Substitutions in a minibinder against a YdhG-like protein

The target was a YdhG-like domain-containing protein from Acholeplasma laidlawii. Its binding site lay across several strands and their neighbouring loops.

Target sequence: MSVKEVVFVAKFESVESYLNSLSGKSLKYVETIRSLILNLNKDIHEYSAYGLLAYKVNGYTCYIGGFANHVGIYGPISDVIKLYKEPLQSYKVSKGTIQFPLDKPLDLMLIEKIIKTSLHL

Starting minibinder, 70 residues: MSEAIAFIERLFDEMPSEEANMLEGVFRDILEDTGSEEVAVAWMLDVLDEDPENFAEYRERLLRFIRENQ

Predicted starting complex, target first:
């Protein structure tokens, strides 16, 4: 194979290692959401898992990750998706994922609500 | 290689639904992002390796499938 494949790994050594795997708008959006999350509560534990960033507080966990055309929120979020069904109508959603396209501005008010609800904050 | 995708989707059907939903979503995002079944399958193997107490059987089955279908 003459072209090296893009490496997606499930285990990064650190949050910094994960962020270094991203570039461009994907990195910018992940960093923006990261700052939002870390400012929600001083007790949030940040780490990397499943090739994503994970945020845990009081036994609740959610994840974010960057891809070529979107950033996503992941986790046990099916109830959160139901709760925010109306504002999420224009977004690509599955049972455990919400996608935010890189070609649209981030809706930080909505993202904050989703993350707060997911972490029971 | 599409048979590998179908096999992995069946594994998700067997997992606890909350974890399966998240992992399936990430798997599909990687597949869409890269256009590479090989990259997505490699990621899945890495995920299954992260929690062997819960995933060792799934990992063994996926590895066997891959060996038998090369």
């Amino acid at each position: 194979m003459s072209v090296k494949e893009v490496v997606f790994v499930a285990k990064f050594e650190s949050v910094e290692s994960y962020l270094n795997s991203l570039s461009g708008k994907s990195l910018k959006y992940v960093e923006t959401i990261r700052s939002l999350i870390l400012n929600l509560n001083k007790d949030i534990h940040e780490y990397s898992a499943y090739g994503l960033l994970a945020y845990k507080v009081n036994g609740y966990t959610c994840y974010i990750g960057g891809f070529a055309n979107h950033v996503g929120i992941y986790g046990p979020i099916s109830d959160v998706i139901k709760l925010y069904k109306e504002p999420l109508q224009s977004y690509k959603v599955s049972k455990g994922t919400i996608q935010f396209p890189l070609d649209k501005p981030l809706d930080l008010m909505l993202i904050e609500k989703i993350i707060k609800t997911s972490l029971h904050l | 290689m599409s048979e590998a995708i179908a096999f992995i989707e069946r594994l998700f059907d067997e997992m606890p639904s909350e974890e399966a939903n998240m992992l399936e979503g990430v798997f599909r995002d990687i597949l869409e992002d890269t256009g590479s079944e090989e990259v997505a399958v490699a990621w899945m193997l890495d995920v299954l390796d992260e929690d062997p107490e819960n995933f060792a059987e799934y990992r063994e089955r996926l590895l066997r499938f891959i060996r038998e279908n090369q």

The starting binder laid its second helix against target residues including Tyr50, Tyr63, Phe67 and Tyr74, while its third helix met Tyr50 and the stretch from Phe8 to Ala10. All structures and effects on binding were computed, not measured. Each design was made from, and compared with, the best design so far, initially the starting sequence.

The first design carried M22Q. Binder Met22, in the second helix, rested against target Tyr50, Tyr63, Tyr74 and Gly75. The design was predicted to bind more weakly. Glutamine kept only the Tyr50 and Tyr63 contacts, probably because a polar amide suited this aromatic pocket less well than methionine did.

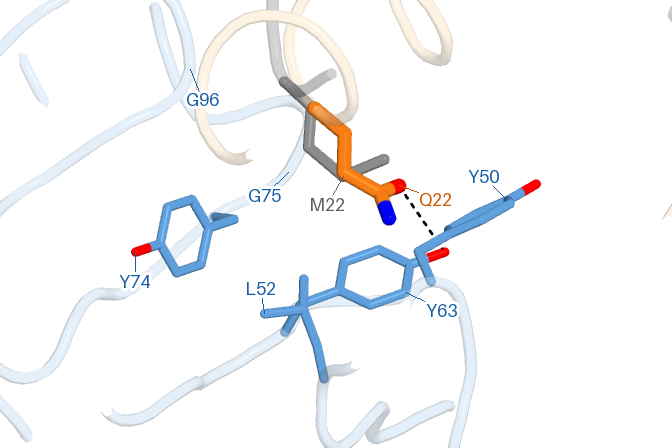
M22Q is shown with the old side chain in gray, the new one in orange, and target residues including Tyr50, Tyr63 and Tyr74 in blue. Dashes in these pictures mark polar contacts in a single prediction; the text follows the consensus of the predictions, so the two can differ.

M22F replaced the same methionine among the target tyrosines. Predicted binding was about the same, and the substitution was not kept. Phenylalanine held the old contacts and also reached target Pro76 and Gly96, so the pocket apparently accepted a ring without rewarding the extra contact.

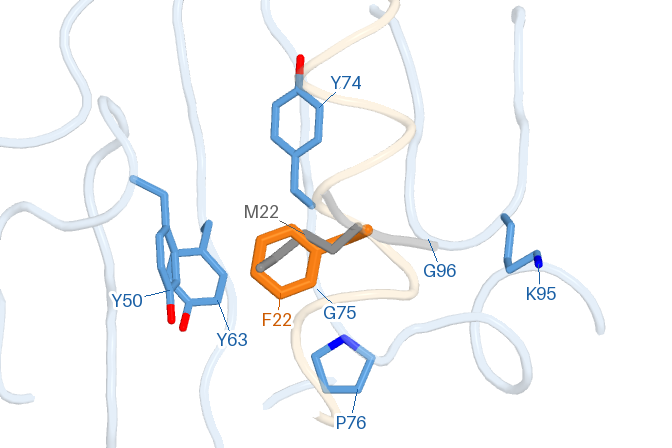
M22F is shown among target Tyr50, Tyr63, Tyr74, Pro76 and Gly96.

E18V, G25L and D29F came together in the second helix. Glu18 had touched target Pro76, Gly25 had grazed Thr97, and Asp29 had lain against Phe67 while hydrogen bonding to His70, Tyr74 and Gln99. This design was predicted to bind far more weakly. It could not be placed reliably on the target, so no new contacts could be read. Losing the aspartate's hydrogen bonds and crowding position 25 were plausible causes, but the effects could not be separated.

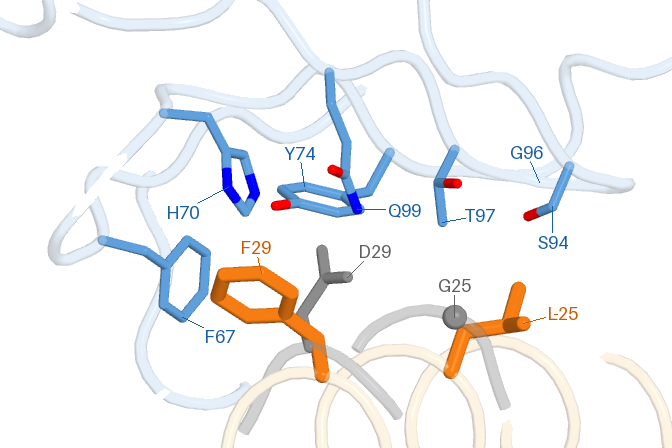
D29F and G25L are shown with target Phe67, His70, Tyr74, Thr97 and Gln99.

The next design combined E3R, M22F and R64E. Met22 occupied the tyrosine pocket, whereas Glu3 and Arg64, in the binder's first and fourth helices, had no lasting contact with the target. It was predicted to bind about as tightly as the start. Phe22 sat as before, the other new residues stayed off the interface, and binder Glu32 lost its salt bridge to target Lys92 at no evident net cost.

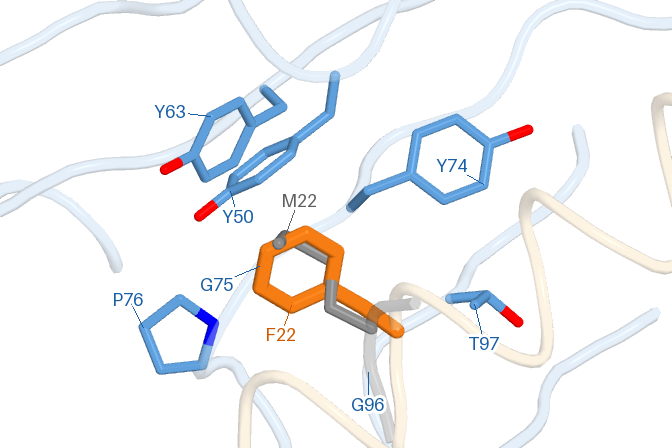
M22F is shown beside target Tyr50, Tyr63, Tyr74 and Pro76.

V39I enlarged a third-helix valine that touched target Phe8. The prediction hardly moved. Isoleucine made no consistent contact, and binder Ile30 and Thr34 also parted from Phe8, which suggested that packing there contributed little.

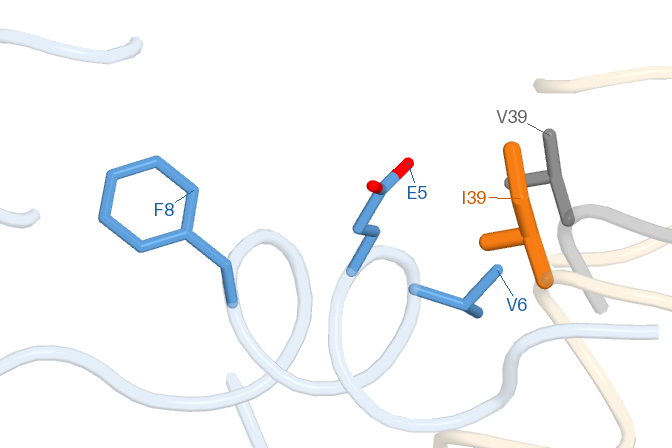
V39I is shown near target Glu5, Val6 and Phe8.

T34S, E38R and V39I followed. Binder Thr34, in the second helix, and Val39 both met target Phe8, while Glu38, in the third, had no regular partner. Predicted binding was again essentially unchanged. Ser34 and Ile39 both touched Phe8 and Arg38 stayed free, leaving much the same interface.

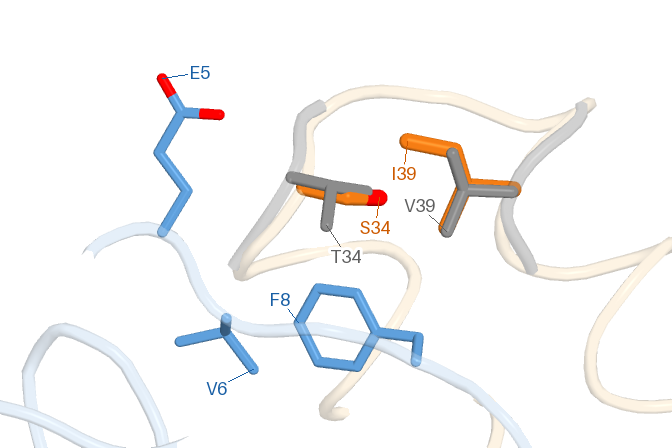
V39I and T34S are shown with target Glu5, Val6 and Phe8.

V26K altered a second-helix valine that leaned on target Tyr74. The result was predicted to bind more weakly. Lysine left Tyr74 for Leu52 and Phe67 and hydrogen bonded to the Gly51 backbone. Binder Asp13 and Glu24 gained salt bridges to target Lys95, but binder Trp43 lost its hydrogen bond to the Tyr50 backbone. That loss, and the cost of placing a charge among nonpolar groups, may have outweighed the gains.

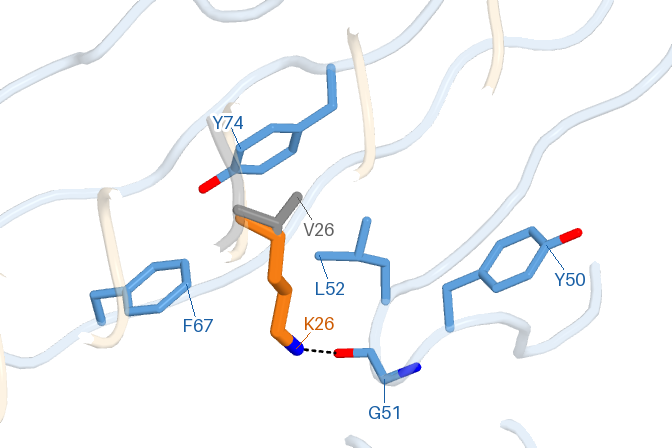
V26K is shown among target Tyr50, Gly51, Leu52, Phe67 and Tyr74.

G25T added a side chain where the binder's second helix just brushed target Thr97. This too was predicted to bind more weakly. Threonine packed against Thr97, so the contacts alone did not explain the result. Space may have been tight, or the beta-branched residue may have suited this part of the helix poorly.

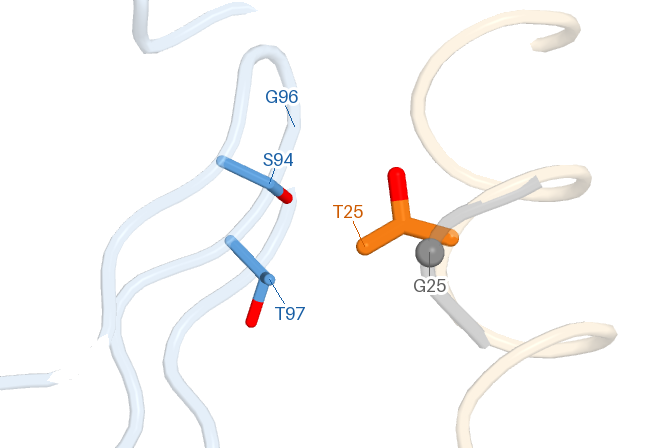
G25T is shown next to target Ser94, Gly96 and Thr97.

I30V shortened a second-helix residue touching target Phe8 and Phe67. The design was predicted to bind about equally well. Valine kept Phe67, but it and binder Val39 lost Phe8. Elsewhere, binder Asp49 formed a salt bridge with target Lys11, and binder Glu50 hydrogen bonded to the backbone of target Tyr50. These changes were perhaps minor, or cancelled out.

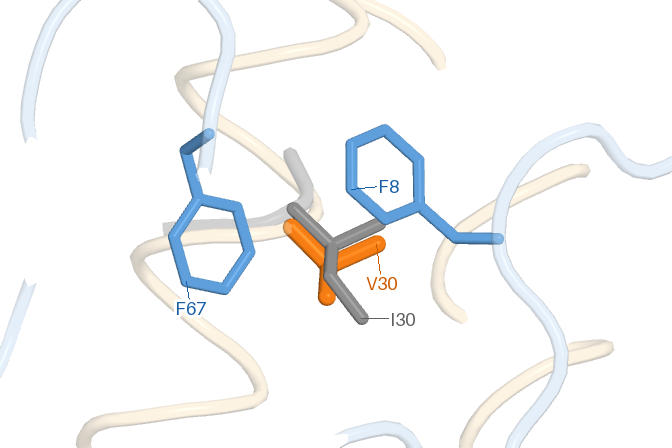
I30V is shown with target Phe8 and Phe67.

D46E lengthened a third-helix aspartate lying against target Ala10. It made little difference to predicted binding. Glutamate kept that contact and added a hydrogen bond to the Ala10 backbone, whose value may have been offset by the cost of ordering a longer side chain.

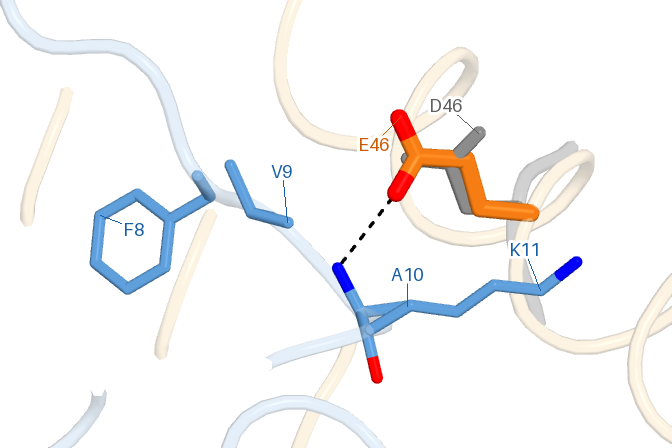
D46E is shown alongside target Phe8, Val9, Ala10 and Lys11.

E50V replaced another third-helix acid that touched target Ala10. The binder was predicted to bind more weakly. Valine found no stable partner, possibly because it was too short, and a new hydrogen bond from binder Glu18 to target Ser78 did not appear to compensate.

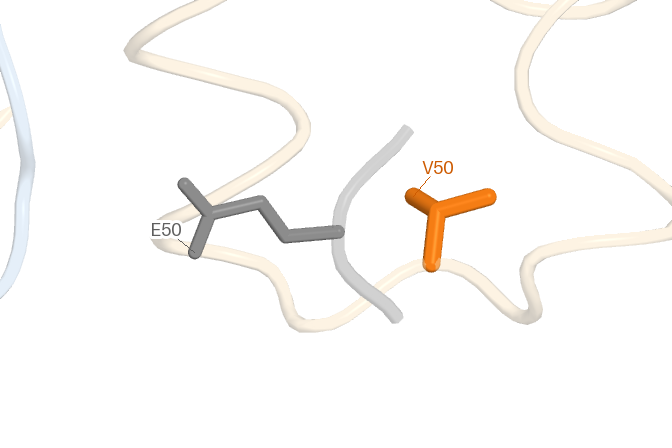
E50V is shown with the old binder laid onto the new pose and no target residue near enough to draw.

M1Q, M22E and V39I were then made together. The binder's Met1 lay off the interface, Met22 sat in the tyrosine pocket, and Val39 touched target Phe8. This combination was predicted to bind far more weakly, leaving the start as the best design so far. The binder docked differently, with Glu22 hydrogen bonding to target Ile77 and Ser78, and Ile39 meeting Tyr50. A charge poorly tolerated in the pocket was the likeliest cause, consistent with M22Q, although M22E was not tested alone.

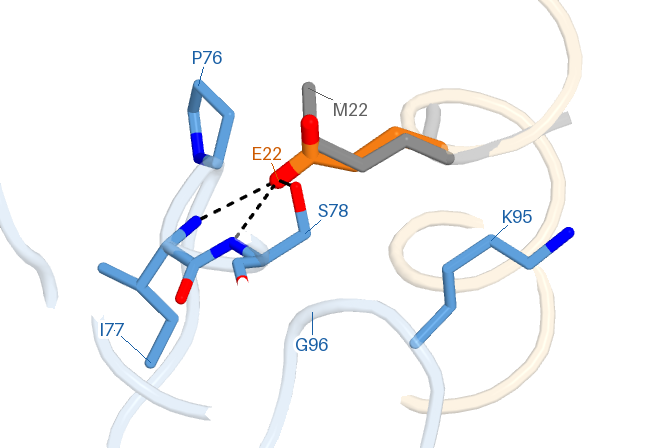
M22E is shown near target Pro76, Ile77 and Ser78, with the old binder laid onto the new pose.

Another design joined M22F, E38A and V47A. Met22 contacted the target tyrosines, Glu38 had no regular partner, and Val47, in the third helix, touched target Ala10 and Tyr50. It was predicted to bind more tightly and became the best design so far. Phe22 added target Leu52 to the methionine's contacts, Ala47 kept only Tyr50, and Ala38 stayed free. Binder Asp49 paired with target Lys11, and binder Glu50 touched Ala49 and hydrogen bonded to the Tyr50 backbone. A smaller residue at position 47 may have let the third helix settle closer. However, no single substitution could be credited: M22F alone had been neutral, and similar polar contacts had appeared with I30V without a gain.

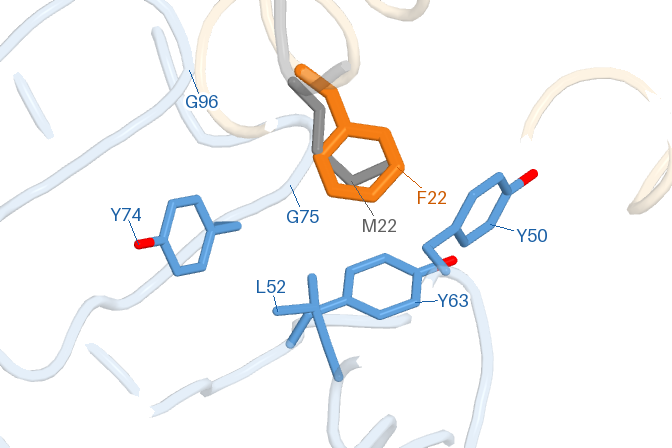
M22F is shown among target Tyr50, Leu52, Tyr63, Tyr74 and Gly75.

On that background, D46N removed the charge from the aspartate beside target Ala10. The design was predicted to bind more tightly still and was carried forward. Asparagine hydrogen bonded to the backbone of target Val9 and lay against Lys11. Binder Ala38 and Ala42 gained contacts with target Met1 and Val9, respectively, while Ile30 left Phe8 and Trp43 left Ala10. Unlike aspartate or glutamate, an amide can donate a hydrogen bond to a backbone carbonyl, which may have helped seat the target's N-terminal segment along the third helix.

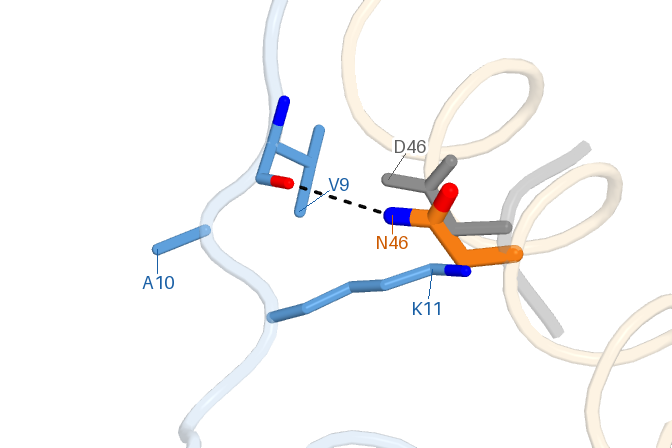
D46N is shown with target Val9, Ala10 and Lys11.

I30V was tried again, now that binder Ile30 touched only target Phe67. Predicted binding stayed level, and isoleucine was retained. Valine also reached Phe67, so the extra methyl group seemed dispensable.

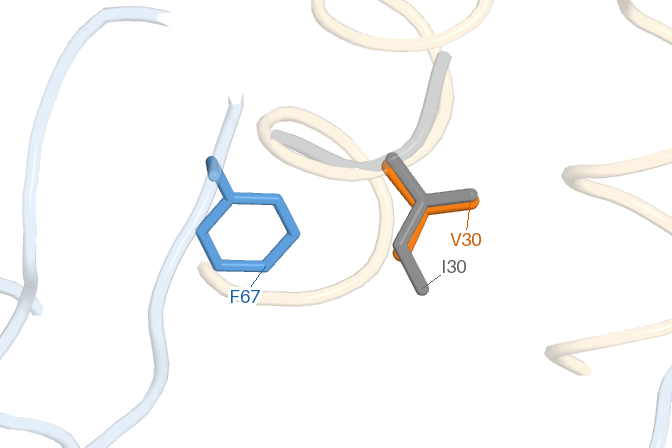
I30V is shown beside target Phe67.

V39I also returned, at a valine that now only skimmed target Val9. The design was predicted to bind much as before and was not kept. Isoleucine's contact was just as marginal, as might be expected at the edge of an interface.

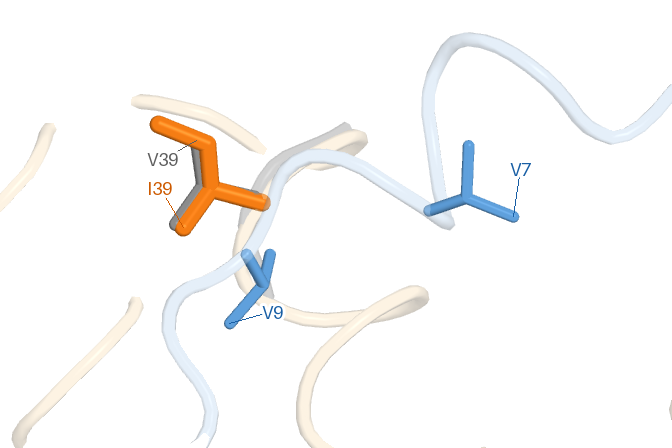
V39I is shown near target Val7 and Val9.

D13E changed a first-helix residue with no persistent target contact. There was no appreciable change in predicted binding. Glutamate preserved the charge and likewise stayed off the interface, which probably explained the result.

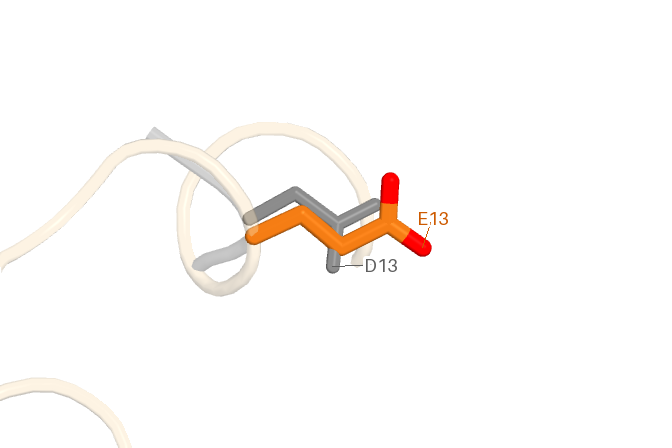
D13E is shown with no target residue close enough to draw.

N21D, F22M and D33A were combined in the second helix. Asn21 had touched target Lys95, Phe22 had filled the tyrosine pocket, and Asp33 had met Phe67 and hydrogen bonded to the Ala68 backbone. This design was predicted to bind more weakly than the best design so far. The binder shifted, bringing its Ile30, Ala33 and Thr34 against target Phe8. Asp21 still touched Lys95, but Met22 did not reach Leu52, and Ala33 lost both Phe67 and the hydrogen bond. Either position could have contributed, and the added charge at 21 could not be ruled out.

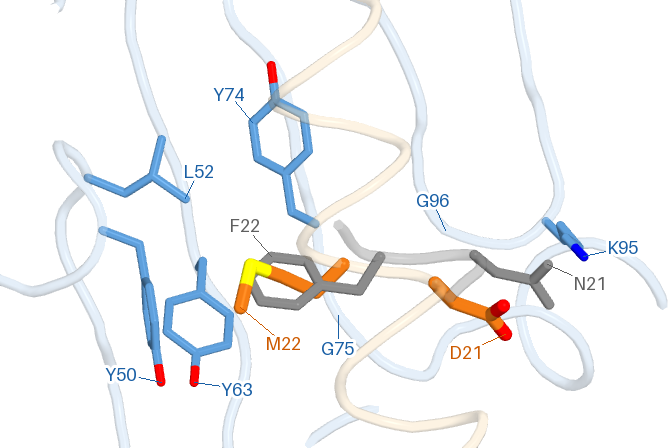
F22M and N21D are shown with target Tyr50, Leu52, Tyr63, Tyr74 and Lys95.

The best design overall carried M22F, E38A, D46N and V47A, and was predicted to bind far more tightly than the start.

Final sequence: MSEAIAFIERLFDEMPSEEANFLEGVFRDILEDTGSEAVAVAWMLNALDEDPENFAEYRERLLRFIRENQ

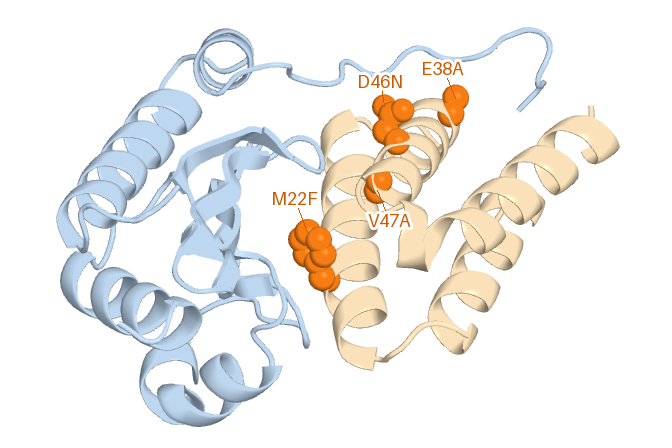
The final complex is shown with the target in pale blue, the binder in pale orange, and the side chains that differ from the start as orange spheres.

On the binder's second helix, the predictions favored a large hydrophobic residue at position 22, phenylalanine or methionine, in the pocket of target Tyr50, Tyr63 and Tyr74, with valine at 26 and glycine at 25. The best design also kept polar anchors that were never changed singly: Asp29 bonded to target His70, Tyr74 and Gln99, and Asp33 to the Ala68 backbone.

On the third helix, they favored asparagine over an acid at 46, facing the target's Val9 backbone, and glutamate over valine at 50. Binder Trp43 and Glu50 held the backbone of target Tyr50, and Asp49 paired with Lys11. Alanines at 38 and 47 were favored as a set with Phe22, while conservative changes at 13, 30 and 39 mattered little. The predictions argued against polar or charged residues at 22, lysine at 26 and added bulk at 25, and, less certainly, against removing the aspartates at 29 and 33.